Side-chain substitutions in a nanobody directed at a helix-turn-helix protein

A tyrosine on one of the target's helices is the most distinctive residue of the site considered here. Hydrophobic side chains, a lysine and several acidic residues make up most of the remaining surface. The target is a helix-turn-helix domain-containing protein, and the binder is a nanobody (VHH) of 124 residues. All structures and binding outcomes described here are computed predictions, not measurements.

Target sequence: MDESKNCMPEMAFLTLHKAAVYLGISPNTLYVWRHRRQGPPSFQMGRRVMYRISALDEWVDRQEMADSRSNPALNPLNCKPLRRTS

Starting nanobody: QVQLVESGGGLVQTGDSLRLSCAASGRTGPVKVMGWFRQAPGKERELVAAILTFVDMPYYADFAKGRFTISRDNAKNMLYLRMSSLKPEDTAVYYCAAKEGFLHFLRDGMYDYWGQGTQVTVSS

Co-folded model of the target and the binder:
């Protein structure tokens, strides 16, 4: 009973505009990425688009760790076809 | 330049509470994240809790949830960590840290400013 009320400091979510501030990009860029199903994962909470902070960091990690280049041209869709781990 | 000074550490017993304080001074305007890290002997430094300034949103490591509370007094440039239900495994040097960007605030290597640390020792 009391535990659920006081167990509040967990995963933080940001609205689209605040997520753009977090990433250091314009809100319009983030909106366009979402429309094209690109960029970091998001979800809807009612009519608001929300981003989980950990997902933003992980997404940036994936961009930074793609062969040490922060280059969209390294998108897996532009690279060799899938090679599944056995 | 930002200077951070911790205080409030000490020797306590299992089950006790303790409040750590961190006074920030200097050019604090660019600071976006403030947080507490800890390092126990023989272990890597780990995030305990953090606050992102533009959203006033606390983040807690799993071990801290329900036991620790981070808070900030913006007018006084003070950061606090109230620790309750302390256990021997909480024994560590606790560091106040500040970061000018938001990205990767979970990683200690991404923080720009550090205090000297304050020792917390929890005896059985």
């Amino acid at each position: 009973m009391d535990e659920s009320k006081n167990c509040m400091p967990e995963m933080a979510f940001l609205t689209l505009h605040k997520a753009a501030v977090y990433l250091g990009i314009s809100p319009n860029t983030l909106y366009v990425w979402r429309h094209r199903r690109q960029g970091p994962p998001s979800f809807q909470m009612g009519r608001r688009v929300m981003y989980r902070i950990s997902a933003l960091d992980e997404w940036v990690d994936r961009q930074e760790m793609a062969d040490s280049r922060s280059n969209p041209a390294l998108n897996p869709l532009n690279c060799k076809p899938l090679r599944r781990t056995s | 330049q930002v200077q951070l000074v911790e205080s409030g550490g000490g020797l306590v017993q299992t089950g006790d509470s303790l409040r750590l304080s961190c006074a920030a001074s200097g050019r604090t305007g660019p600071v976006k994240v403030m947080g507490w890290f800890r390092q126990a002997p023989g272990k890597e430094r780990e995030l305990v809790a953090a606050i992102l300034t533009f959203v006033d949103m606390p983040y807690y490591a799993d071990f801290a949830k329900g036991r620790f509370t981070i808070s900030r007094d913006n007018a006084k440039n003070m950061l606090y960590l109230r620790m309750s239900s302390l256990k021997p495994e909480d024994t560590a040097v606790y560091y106040c840290a500040a970061k000018e960007g938001f990205l990767h605030f979970l990683r200690d290597g991404m923080y720009d400013y550090w205090g000297q640390g304050t020792q917390v020792t929890v005896s059985s």

Residues are numbered sequentially along each chain, without an antibody numbering scheme. In the starting model, target Y22 is met by L52 of the binder's CDR2 loop and by F102, L103 and F105 of its CDR3 loop. Binder F54 and V55 lie against target K18, binder H104 and R107 engage target D61, and framework residue K65 touches target E10. Each mutant is made from the running best, initially this design, and compared with it.

1. H104N ranks lower than the starting design. In CDR3, binder H104 rests against target D57, forms a backbone hydrogen bond to it, and also hydrogen-bonds to target D61. Asparagine is polar but lacks the histidine ring, so it may fit this acidic patch less well. The mutant cannot be placed reliably on the target, which leaves its own contacts unknown.

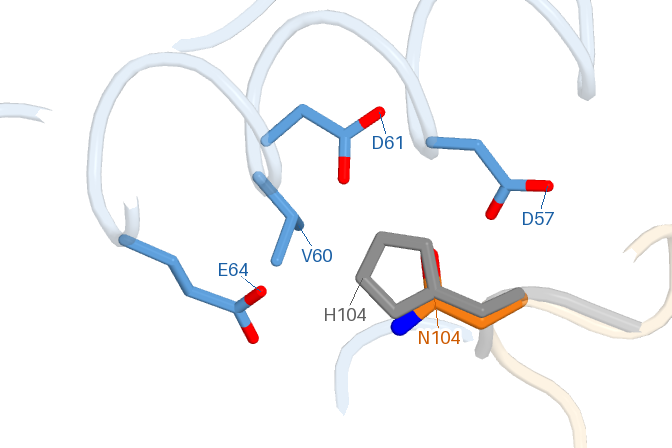
H104N laid onto the earlier pose, with the old side chain in gray, the new one in orange, and target D57, V60, D61 and E64 in blue. Each close-up shows one of several predicted models, with close polar atoms joined by dashes; the text counts only contacts that most of the models share.

2. L106Y leaves the ranking about where it was. The CDR3 leucine has no persistent contact with the target, and the tyrosine mutant yields no dependable binding geometry. Nothing shows the aromatic ring finding a partner, and the starting design remains the running best.

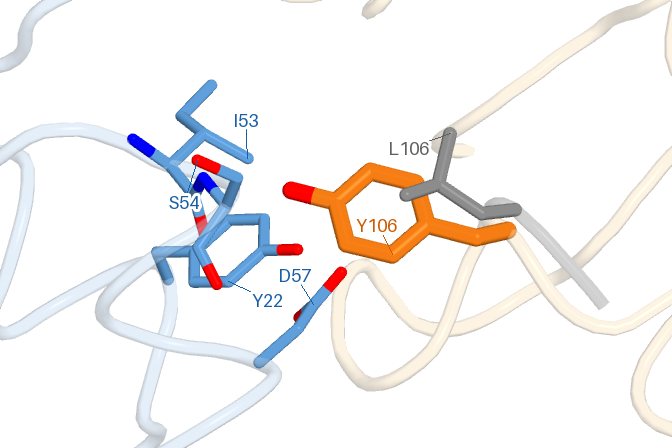
L106Y laid onto the earlier pose, beside target Y22, I53, S54 and D57.

3. L103V is predicted to bind far more tightly. Leucine at this CDR3 position contacts target Y22 and V60; valine keeps both and also meets target D57. A shorter, beta-branched side chain may let the loop settle closer to the helices while preserving hydrophobic contact. This mutant becomes the running best.

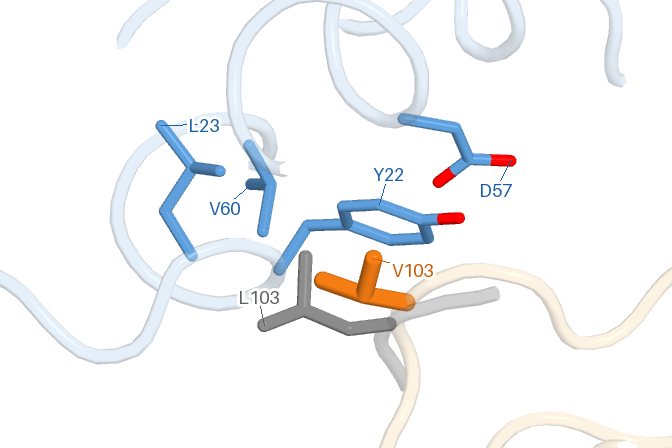
L103V among target Y22, L23, D57 and V60.

4. F102W is predicted to weaken binding greatly. In CDR3, binder F102 lies against target Y22 and makes a backbone hydrogen bond to it. Tryptophan keeps the packing but loses the bond, suggesting that the larger indole displaces the loop backbone. A new contact between binder Y59 and target M11 does not compensate.

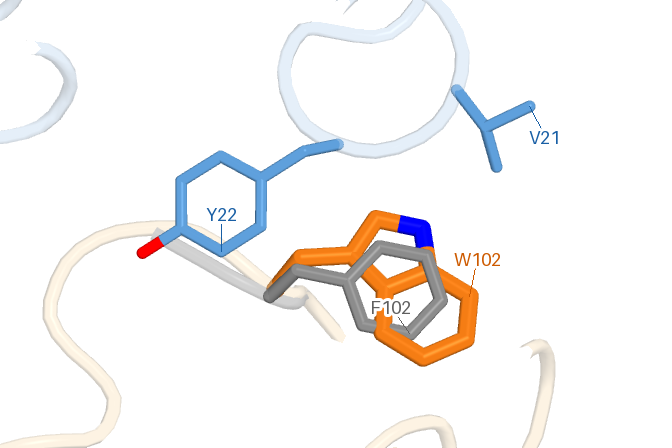
F102W beside target V21 and Y22.

5. G109E makes no appreciable difference to predicted binding. The nanobody shifts on the target, but neither glycine nor glutamate at this CDR3 position holds a contact with it. The substitution is not carried forward.

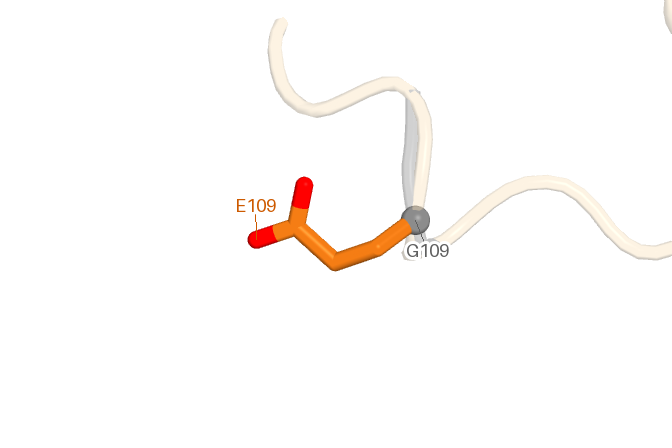
G109E with the old binder laid onto the new pose and no target residue near enough to draw.

6. H104N, now made alongside the retained L103V, ranks far lower. In this background binder H104 makes backbone hydrogen bonds to both Y22 and D57 of the target, while still resting on D57 and bonding to D61. No trustworthy pose emerges for the mutant, so the interaction that suffers cannot be identified.

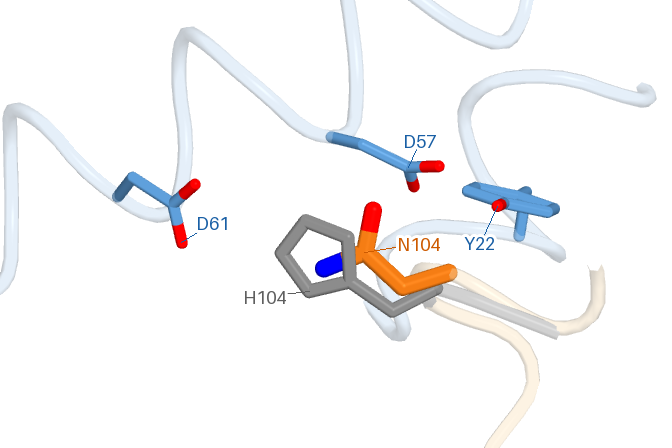
H104N laid onto the earlier pose, with target Y22, D57 and D61.

7. V55L is predicted to strengthen binding. In the running best, this CDR2 valine no longer holds its original contact with target K18. The longer leucine reaches both K18 and V21 of the target, plausibly covering the aliphatic stem of the lysine and the neighbouring hydrophobic surface. The running best now carries V55L+L103V.

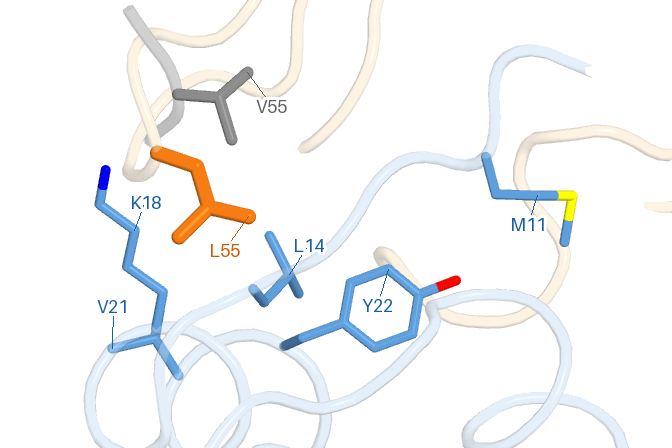
V55L with target M11, L14, K18, V21 and Y22.

8. P30S+F102Y+H104N is predicted to bind more weakly. Position 30, in CDR1, has no lasting target contact before or after. Binder Y102 preserves the packing and backbone bond to target Y22, whereas N104 retains target D57 and D61 but loses its bond to Y22. As the pose shifts, binder F54 gains target K18 and Y22, and binder V103 gains target L23; binder L55 and M57 lose target V21 and L14, respectively. The earlier mutants make H104N a likely contributor, although this combination does not isolate it.

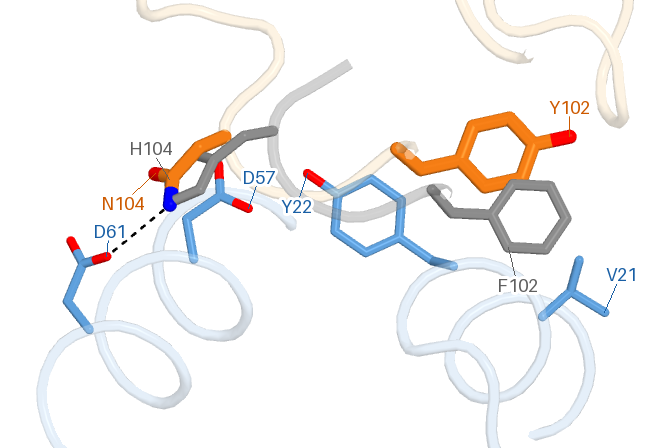
H104N and F102Y with target V21, Y22, D57 and D61.

9. H104N alone, on the V55L+L103V background, is predicted to destabilize the complex severely. The histidine again links target Y22 with D57 and D61, and the asparagine mutant again lacks a reliable placement. The predicted gain in CDR2 evidently does not make the histidine dispensable.

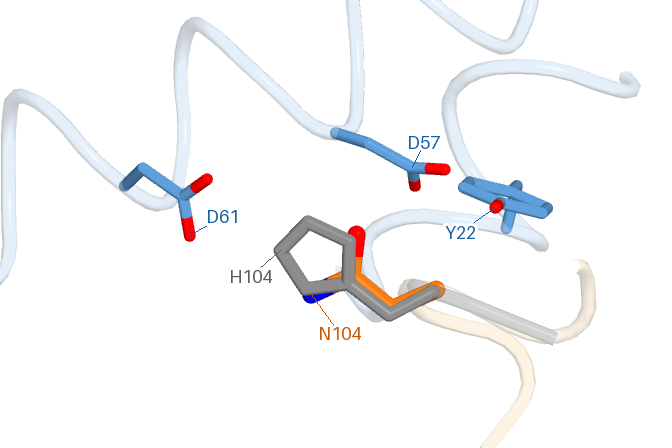
H104N superimposed on the earlier pose, near target Y22, D57 and D61.

10. V31L+F102Y+H104N ranks far below the running best. Binder V31, in CDR1, has no regular partner on the target, while F102 and H104 both bond to target Y22 through their backbones. The mutant's pose is too uncertain to interpret. The result resembles that of H104N alone and says little about the other two substitutions.

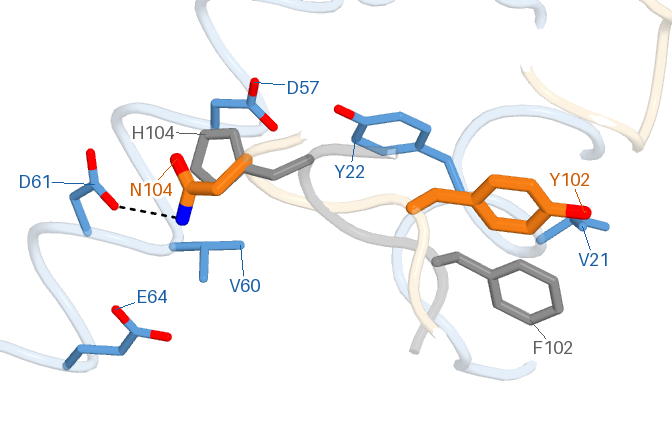
H104N and F102Y with target V21, Y22, D57, V60, D61 and E64.

11. With P58I, predicted binding is essentially unchanged. Neither residue at this CDR2 position engages the target consistently. The pose moves, and binder L55 gains a backbone hydrogen bond to target K18 and contact with target Y22. These additions bring no net advantage, and proline stays.

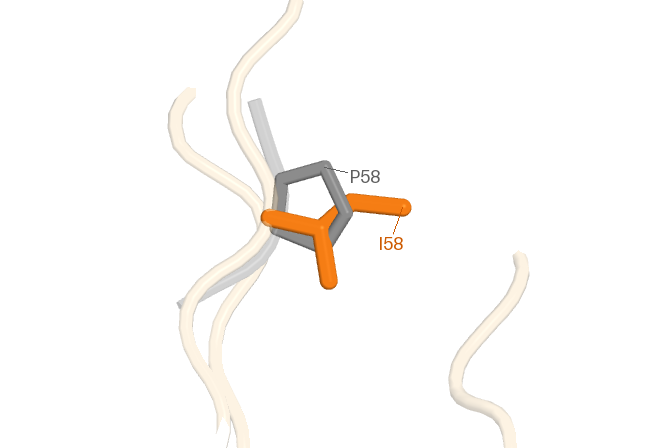
P58I, with no target residue close enough to be shown.

12. F54G ranks about level with the running best. The CDR2 phenylalanine only grazes target V21 in this pose, which may be why removing its ring costs so little. Glycine makes no stable contact, and binder M57 loses target L14, while binder L55 gains a backbone bond to target K18 and packing against Y22. Phenylalanine is retained.

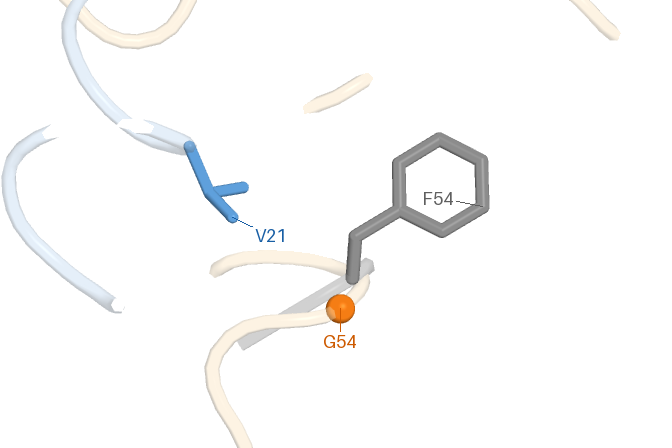
F54G beside target V21.

13. F102Y+L106R+M110R is predicted to stabilize the complex. All three substitutions lie in CDR3. Binder Y102 keeps the packing and backbone bond to target Y22 and extends to V21. Positions 106 and 110, previously without steady partners, now join the interface: R106 lies against target S54, and R110 forms a salt bridge with target E64. The pose shifts, bringing binder F54 onto target K18 and Y22 and binder V103 onto target L23, while binder L55, M57 and V103 lose target V21, L14 and D57, respectively. Added positive charge plausibly suits this acidic helix, but no single substitution can be credited. All three enter the running best.

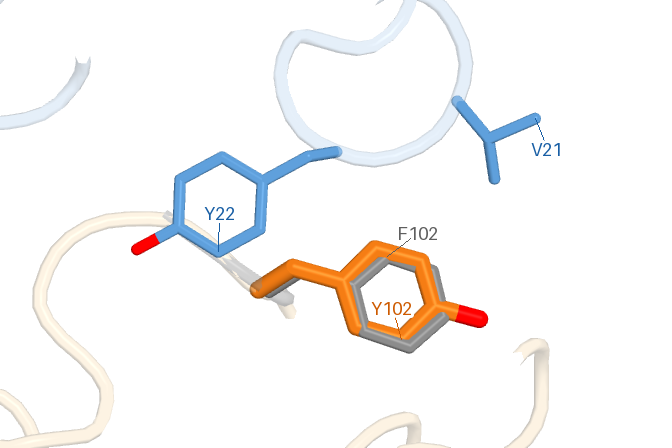
F102Y with target V21 and Y22, the old binder laid onto the new pose.

14. L52Y is predicted to bind far more weakly. Both leucine and tyrosine at this CDR2 position contact target Y22, but the pose changes, separating binder F54 from target Y22 and binder H104 from target V60. The bulkier ring probably cannot be accommodated without disturbing the fit of both loops.

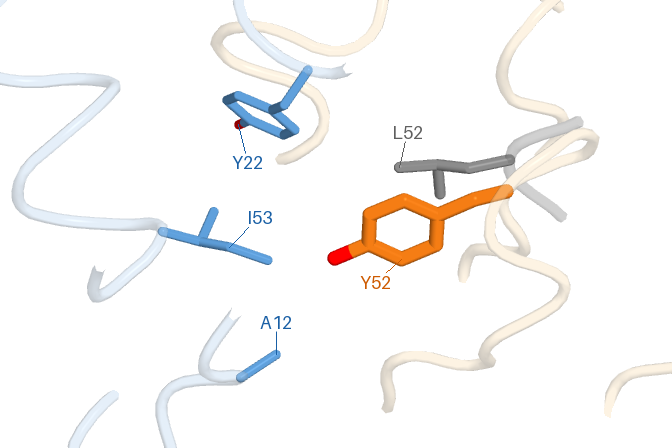
L52Y with target A12, Y22 and I53.

15. F105L+R106K+R110G ranks much lower. In the running best, these CDR3 residues supply packing against target Y22 and I53, contact with target S54, and the salt bridge to target E64, respectively. The mutant has no credible pose. Leucine offers less surface than phenylalanine and glycine cannot form a salt bridge, but the share of each substitution in the loss is unresolved.

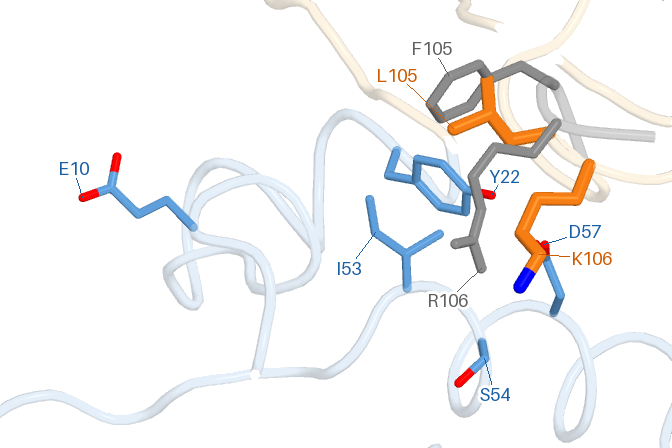
F105L and R106K with target E10, Y22, I53, S54 and D57.

16. E100D has little effect on the ranking. The substitution shortens a CDR3 side chain while conserving its charge, and neither form maintains contact with the target. The running best keeps glutamate.

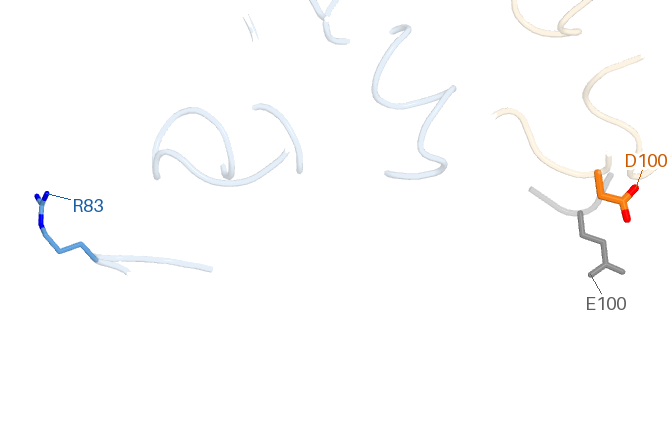
E100D with target R83.

17. R27K+F54L+Y59K is predicted to weaken binding. Position 27, in CDR1, stays without a steady partner. In CDR2, L54 keeps target K18 and V21 but exchanges Y22 for L14, and K59 only brushes target E10, M11 and I53, whereas Y59 rests on target A12. Binder V103 regains target D57, but H104 loses its backbone bond to target Y22 and its contact with V60. Loss of either aromatic ring could contribute, though their effects are not separated.

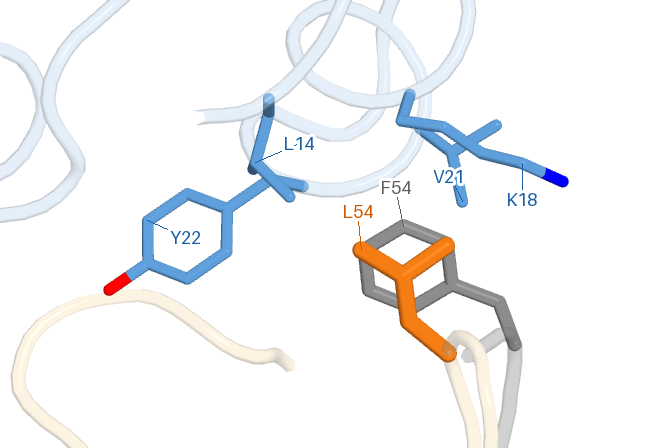
F54L with target L14, K18, V21 and Y22.

18. F54W ranks lower than the running best. Binder F54 now spans target K18, V21 and Y22, whereas tryptophan retains only V21. Binder L55 picks up target V21 and Y22 without making up the difference. The indole seems to fit this surface poorly; the earlier tolerance of glycine applies to a pose in which the phenylalanine is hardly engaged.

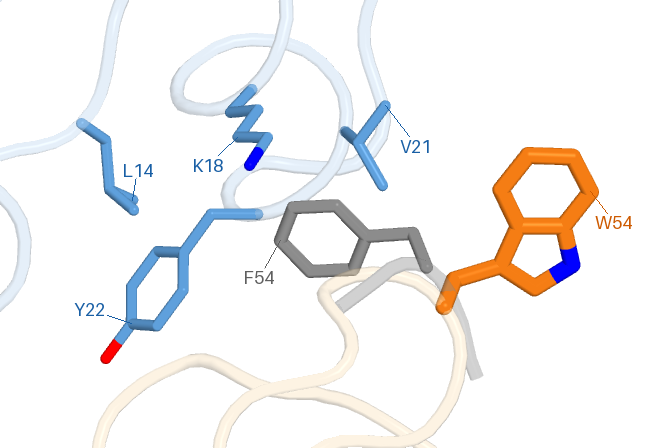
F54W with target L14, K18, V21 and Y22.

19. H104G is predicted to destabilize the complex. Glycine preserves the binder's backbone hydrogen bonds to target Y22 and D57. It loses what the histidine side chain supplies: packing against target D57 and V60, and hydrogen bonds to D61 and the backbone of D57. This suggests that the imidazole itself contributes, beyond the anchoring provided by the main chain.

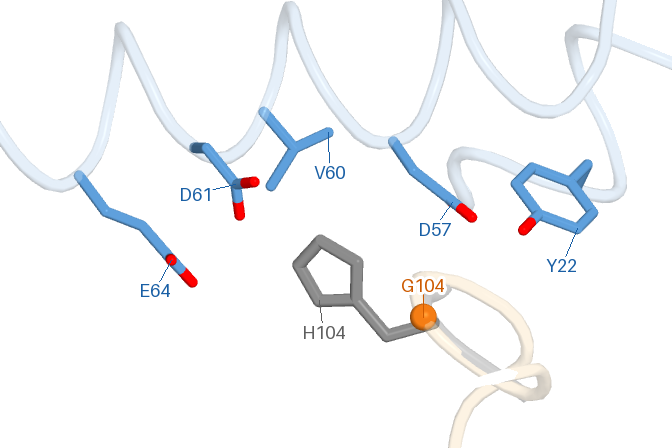
H104G with target Y22, D57, V60, D61 and E64.

The best design overall is mutant 13, which carries V55L+F102Y+L103V+L106R+M110R. It ranks far higher than the starting nanobody, and its interface is predicted with moderate confidence.

Final nanobody: QVQLVESGGGLVQTGDSLRLSCAASGRTGPVKVMGWFRQAPGKERELVAAILTFLDMPYYADFAKGRFTISRDNAKNMLYLRMSSLKPEDTAVYYCAAKEGYVHFRRDGRYDYWGQGTQVTVSS

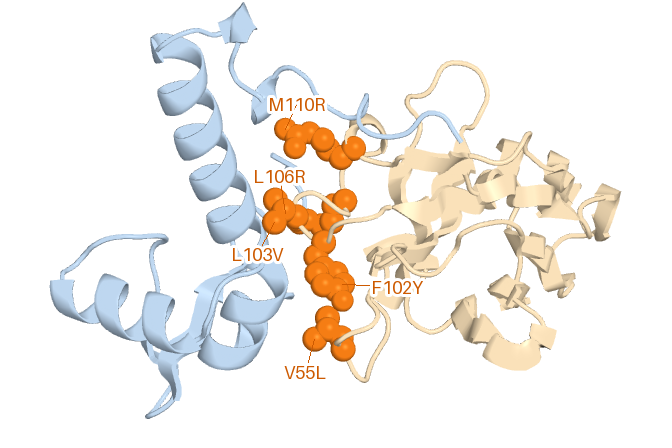
The whole final complex, with the target in pale blue, the binder in pale orange and the side chains that differ from the start as orange spheres.

For this target, the predictions favor a binder that surrounds target Y22 with closely fitted hydrophobic and aromatic side chains. On the binder, that means leucine at 52, a compact valine at 103, and phenylalanine or tyrosine at 102 with its backbone hydrogen bond intact. Phenylalanine at 105 completes this group, although it is never varied alone. Leucine is favored over valine at 55, where it reaches the surface around target K18, and phenylalanine suits position 54 in the final pose.

Along the target's acidic helix, the predictions favor histidine at binder position 104, where it combines packing with hydrogen bonds to target D57 and D61. Binder arginines at 107 and 110 pair with target D61 and E64, and another at 106 meets target S54, though their individual contributions are untested. The changes to avoid are larger rings around target Y22, as in L52Y, F54W and F102W, and replacement of binder H104 by asparagine or glycine. Substitutions that remain out of contact with the target, as at binder positions 58, 100 and 109, offer no predicted gain.